Side-chain substitutions in a minibinder against bacterial inosine-5'-monophosphate dehydrogenase

Target sequence: MATVAQVLNSKPDHTIFTIADTASVYDAIAMMAEKHIGALIVTHGEAIVGIMTERDYARKVVLMDRVSRQTPVREIMTSQVRFVRPDQTTDDCMALMTERRMRHLPVIDGEKLVGMISIGDLVANIISEQQLTIHQLEGYIRGEHM

Starting binder sequence: SESPEERDRDEIEESKKILWRMAKQLRAVAKRAKANSDDKEKWQAIINMLEELMREVEAATSKAQPLEILKKHKEIIALIQ

A model of the two together, with the target as the first chain:
Amino acid sequence: MATVAQVLNSKPDHTIFTIADTASVYDAIAMMAEKHIGALIVTHGEAIVGIMTERDYARKVVLMDRVSRQTPVREIMTSQVRFVRPDQTTDDCMALMTERRMRHLPVIDGEKLVGMISIGDLVANIISEQQLTIHQLEGYIRGEHM
Amino acid sequence: SESPEERDRDEIEESKKILWRMAKQLRAVAKRAKANSDDKEKWQAIINMLEELMREVEAATSKAQPLEILKKHKEIIALIQ
Repeated sequence: MATVAQVLNSKPDHTIFTIADTASVYDAIAMMAEKHIGALIVTHGEAIVGIMTERDYARKVVLMDRVSRQTPVREIMTSQVRFVRPDQTTDDCMALMTERRMRHLPVIDGEKLVGMISIGDLVANIISEQQLTIHQLEGYIRGEHM
Repeated sequence: SESPEERDRDEIEESKKILWRMAKQLRAVAKRAKANSDDKEKWQAIINMLEELMREVEAATSKAQPLEILKKHKEIIALIQ
């Protein structure tokens, strides 16, 4: 069973992207587009206060006829942030995402933010491990030890 | 030690355990993805395929069947990716 740490280490880019809670939704979406990401960690000073996603923009700005340049991130962000530790398993993360209907989990090691895991990251890791197992099992069944 | 027939049976049963666990794990992934997805029909289809695959694992009695099951498992992985 893979850990959160292993999933983070397998990602090609470990950069953590944040935005201030007072920043406009427009600036958040522009950053997401530029960085090719779907979520930002929202900060107030050094504190993590939320997560903002493209899904939040669609549901809370576009469908509610808000003006993205005039709407601060704190008004539409998910403020109940769920953290996971590097030693937790991918199954722990999948269960939490299902229970809380979340697609992203920030990773905290002690008090330090060390990354973020998406549901896509978890699925990719599980599939990669199964592909290795499939390769090994195909050899076993075909009798490569014969 | 074991006869050739006993060894083959044991190898099939070990393979079935691994195949079952992988299909069950991927089904759990698909169920959780369905709960978080706007495309619930896609994930339900994947769940249905995995449940059929698990039934095939239970029914398997020869070495050829685990290889065919692995081929189908790889096809399901491709749908998820």

The site on this bacterial inosine-5'-monophosphate dehydrogenase was largely helical. Helices 1 and 3 of the 81-residue binder lay along the target's V123, I126, I127, I134, L137, Y140 and I141, a nonpolar stretch interrupted by Q130 and E138. The end of helix 1 reached the target's M94 and R103. All structures and binding effects described here were computed, and none was measured. Each variant was made from, and compared with, the working design, the best obtained up to that point.

1. E14L, in helix 1, left predicted affinity about the same. The glutamate had no stable target partner, whereas leucine lay against the target's Y140. This added contact at the edge of the site brought no evident benefit, and the substitution was not kept.

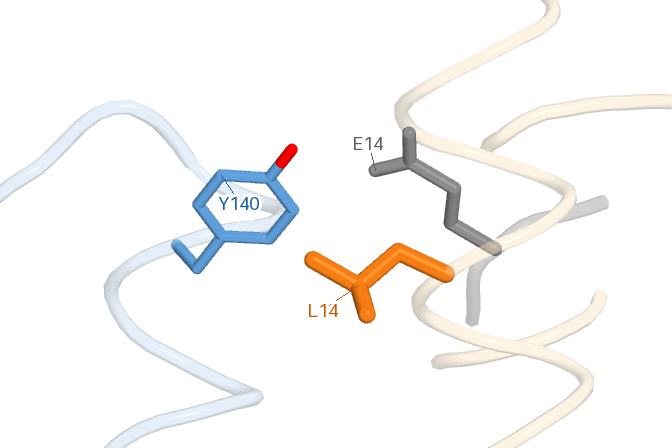
E14L beside target Y140, with the old side chain in gray, the new one in orange and the target in blue. These views use one predicted model apiece and draw its polar contacts as dashes; the discussion ignores those that don't recur across predictions.

2. L26S produced a large predicted loss. Leucine had only grazed the target's Q130; serine hydrogen-bonded to it, but the binder's H73 lost its own hydrogen bond to Q130, and the binder's M22 lost its packing there. The leucine may have supported the binder's helices from within, a role poorly suited to a small polar residue.

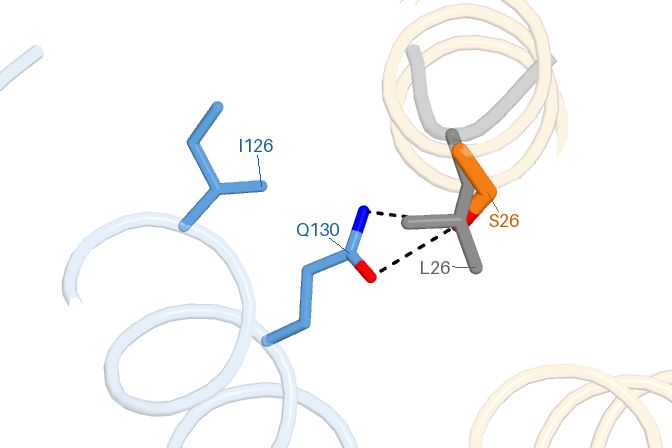
L26S with target I126 and Q130.

3. With Q81F, predicted affinity decreased sharply. The binder's terminal glutamine had rested on the target's I127. The variant could not be placed reliably on the target, so no new contacts were available to explain the loss.

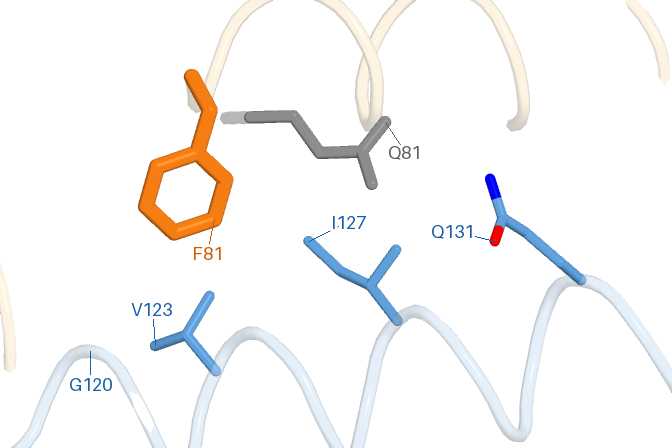
Q81F laid onto the earlier design's pose, near target G120, V123, I127 and Q131.

4. M22L gave a predicted gain and became the working design. Leucine, in helix 1, retained the backbone hydrogen bond to the target's Q130 and the packing against Q130 and T133, but gave up I134. Further along, the binder's N36 met the target's I119, and the binder's D38 formed salt bridges with the target's R59 and R103. The shorter, less flexible side chain may have let the helix settle more favorably.

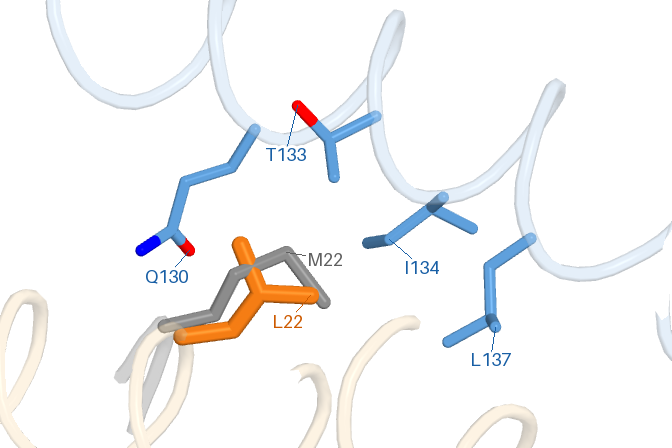
M22L among target Q130, T133, I134 and L137.

5. L26F made little difference to predicted affinity and was set aside. Phenylalanine pressed against the target's Q130, where leucine had only brushed I127 and Q130. Taken with the serine result, this suggested that hydrophobic bulk mattered more here than exact shape.

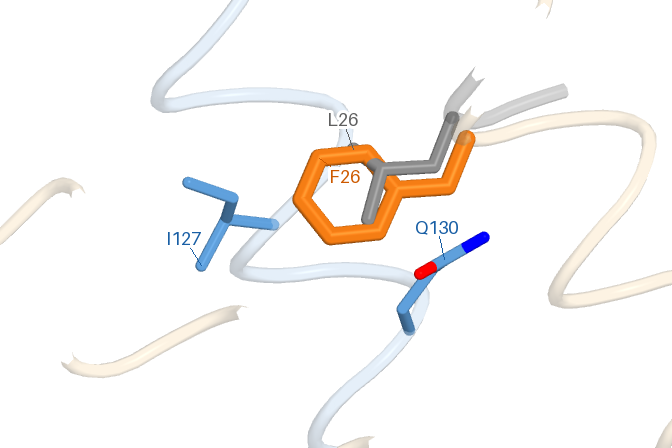
L26F next to target I127 and Q130.

6. V29Y was predicted to be roughly neutral, and valine stayed. Tyrosine preserved the contact with the target's I126, reached M94 and hydrogen-bonded to T90 and D91. The cost of removing water from these polar groups may have offset the new bonds.

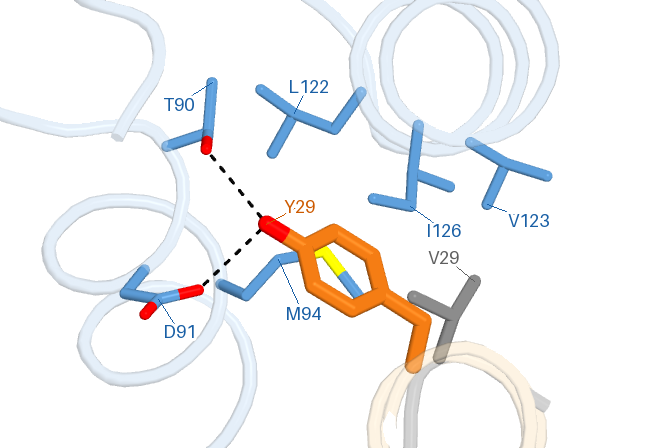
V29Y with target T90, D91, M94 and I126.

7. A33R was expected to reduce affinity. Alanine had lightly touched the target's I119, whereas arginine lay against the distant I141, with the binder in a different pose. A long, charged side chain was probably hard to accommodate on the original nonpolar patch.

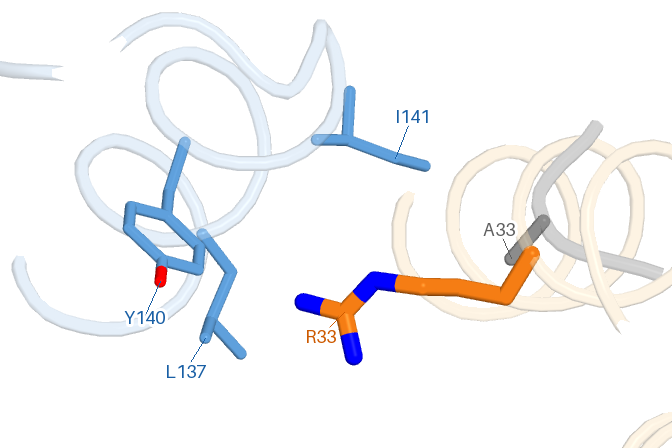
A33R near target L137, Y140 and I141, with the old binder laid onto the new pose.

8. A33L improved the modelled interface and was carried forward. Leucine covered the target's I119 and V123, where alanine had scarcely reached I119. The binder's L26 also closed on the target's Q130, although the binder's D38 lost its salt bridge to the target's R103. Better filling of the hydrophobic patch plausibly outweighed that loss.

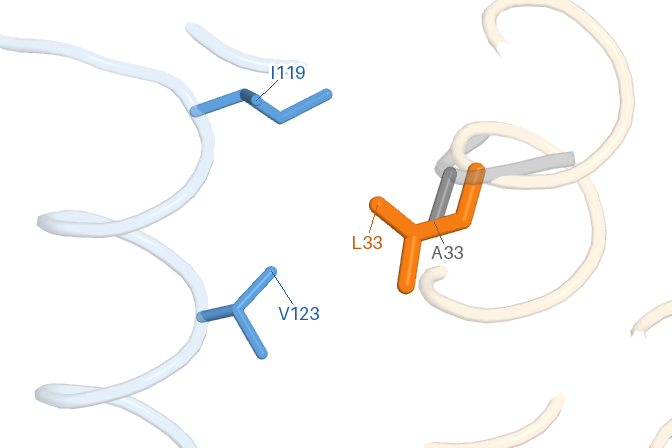
A33L facing target I119 and V123.

9. I80F, in helix 3, yielded no clear predicted gain or loss and was not retained. Both side chains contacted the target's I127, so the ring found no new partner, while the binder's neighboring Q81 lost its contact with I127.

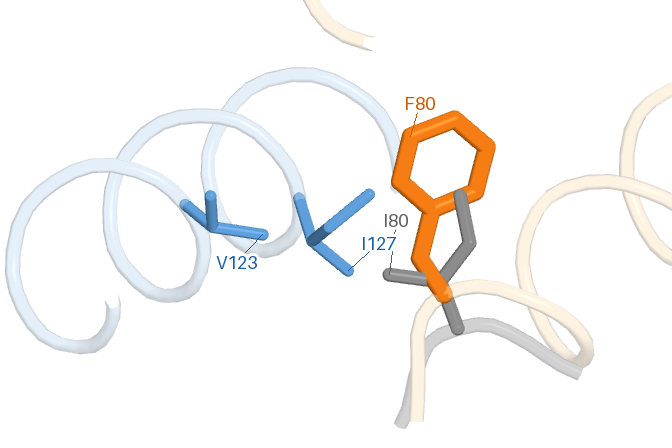
I80F beside target V123 and I127.

10. With R32M, predicted affinity increased greatly, and the substitution entered the working design. Arginine had lain against the target's M94 and A95; methionine nestled among M94, M97, I119 and L122. Nearby in helix 1, the binder's A28, A35 and N36 gained contacts with the target's M94, T98 and R101, respectively. A flexible, uncharged side chain apparently fitted this hydrophobic pocket and drew the helix closer.

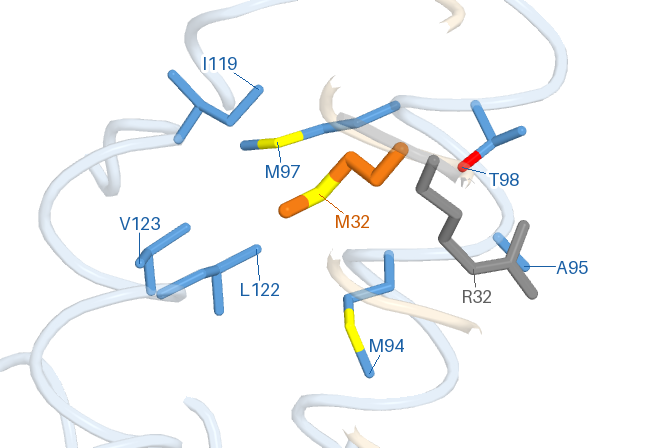
R32M among target M94, A95, M97, I119 and L122.

11. L67F left predicted binding essentially unchanged, so leucine remained. Either residue, from helix 3, contacted the target's I141 and R142. The binder's K63 gained contact with the target's H145, but the binder's E11 came against the like-charged target E144, possibly cancelling any benefit.

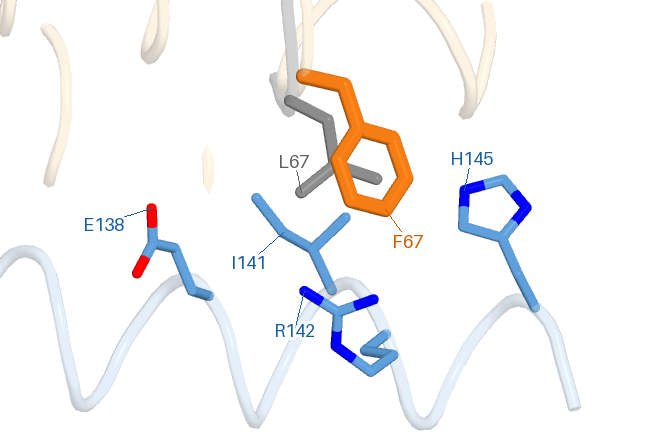
L67F with target E138, I141, R142 and H145.

12. L33T had little effect on predicted affinity and was not adopted. Threonine made no persistent target contact, whereas leucine had covered the target's I119 and V123. With the binder's M32 now also engaging I119, position 33 may have become less important than when leucine was introduced.

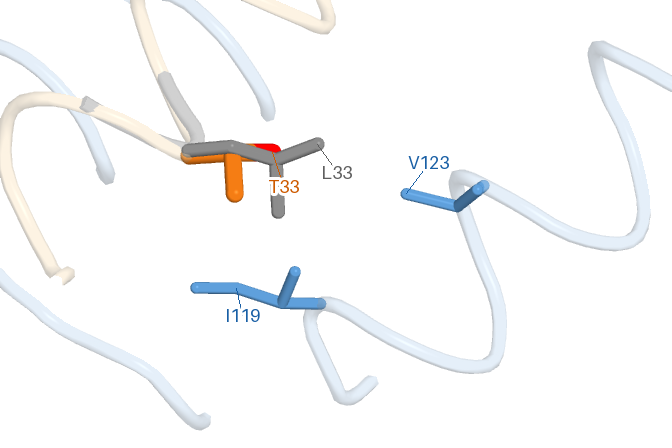
L33T near target I119 and V123.

13. After L70I, predicted affinity was much as before, and the working design stood. Isoleucine kept leucine's contacts with the target's L137 and E138 but lost I134, which the binder's L22 picked up. The packing seemed simply to have been redistributed between the two helices.

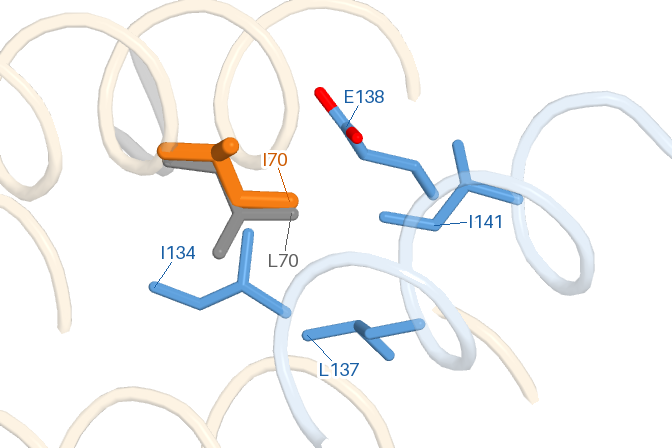
L70I among target I134, L137, E138 and I141.

14. With M32F, the modelled interface deteriorated. Phenylalanine retained the target's M94, M97 and I119 but missed L122. The binder's A28 and V29 lost the target's M94, and its L33 lost the target's I119, although its N36 gained a hydrogen bond to the target's T98. The rigid ring probably fitted the pocket less well than methionine and disturbed its neighbors.

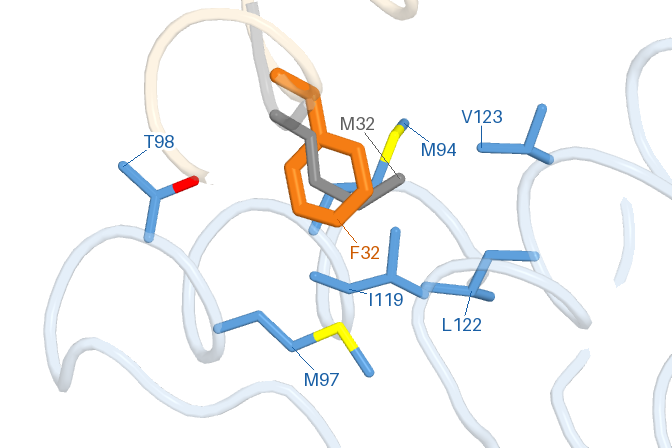
M32F with target M94, M97, T98, I119 and L122.

15. K63F, in a binder loop, was about neutral for predicted affinity and was not kept. Lysine had only skimmed the target's I141, while phenylalanine lay against I141 and H145. The binder's E11 hydrogen-bonded to the target's H145 but approached the acidic E144, and the binder's L70 lost the target's E138. These changes may have balanced out.

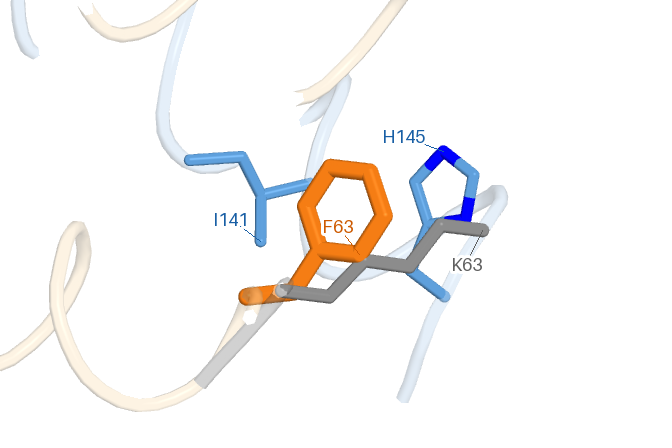
K63F beside target I141 and H145.

16. L33V was expected neither to enhance nor to reduce affinity appreciably, and leucine was retained. The shorter valine made only glancing contact with leucine's partners, the target's I119 and V123. As with threonine, close packing here appeared dispensable once the binder carried M32.

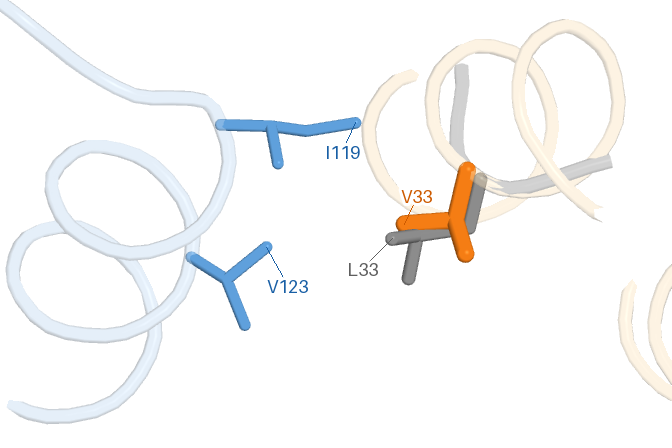
L33V facing target I119 and V123.

17. H73L, in helix 3, left predicted affinity about level and was not carried forward. Histidine's hydrogen bond to the target's Q130 gave way to a marginal contact with I134. That bond was perhaps redundant, since the binder's L22 backbone and Q25 also bonded to the target's Q130.

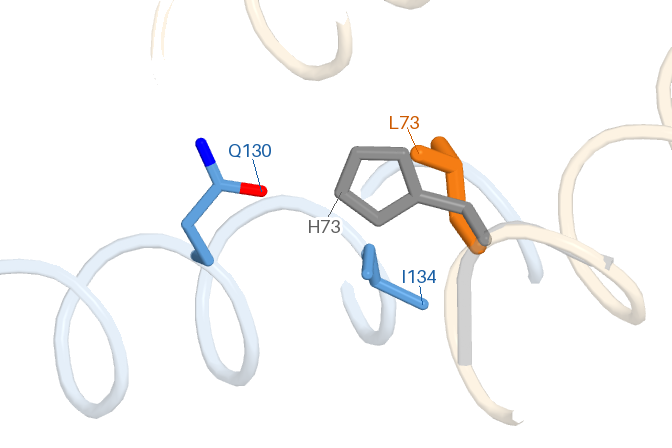
H73L with target Q130 and I134.

18. I80V brought no appreciable predicted change, and isoleucine stayed. Valine still reached the target's I127, although the binder's L26 lost its packing against the target's Q130. Together with I80F, this suggested tolerance of nonpolar side chains of different sizes.

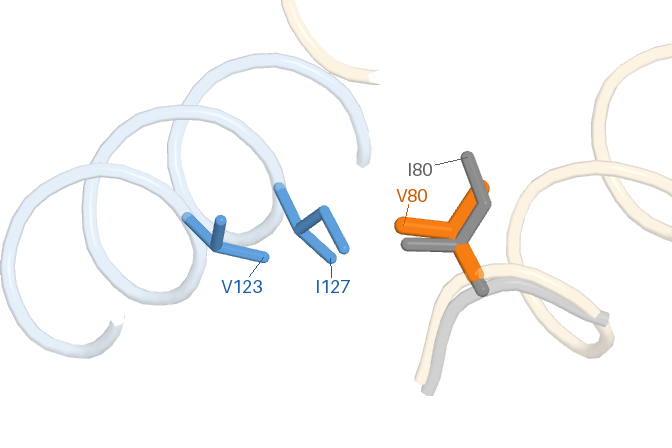
I80V next to target V123 and I127.

The best design overall carried M22L + R32M + A33L. It showed a large predicted gain over the start, and its interface was modelled with confidence.

Final binder sequence: SESPEERDRDEIEESKKILWRLAKQLRAVAKMLKANSDDKEKWQAIINMLEELMREVEAATSKAQPLEILKKHKEIIALIQ

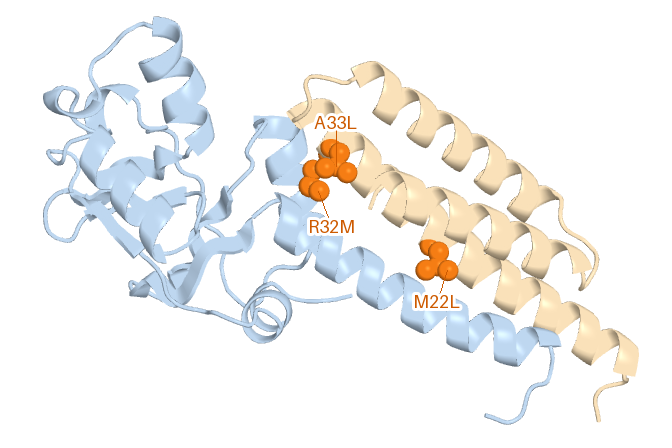
The final complex, with the target in pale blue, the binder in pale orange and side chains that differ from the start as orange spheres.

The predictions favored well-fitted aliphatic side chains along binder helix 1. The clearest preference was at position 32, where methionine surpassed both arginine and phenylalanine at the target pocket formed by M94, M97, I119 and L122. Leucine was favored over methionine at binder position 22 and over alanine at 33, although valine or threonine served about as well at 33 alongside M32. Position 26 called for a bulky hydrophobic residue despite its limited target contact.

Around these positions, the binder's Q25 and N36 supplied hydrogen bonds, and its D38 and K74 formed salt bridges with the target's R59 and E138, though none of these residues was varied. Binder helix 3 covered the target's nonpolar stretch through positions 67, 70, 77 and 80, and accepted the hydrophobic exchanges tried there. The predictions disfavored serine at binder position 26, arginine at 32 or 33, and phenylalanine at 32 or 81, and gave no clear reward for extra hydrophobic contact at the edge of the site.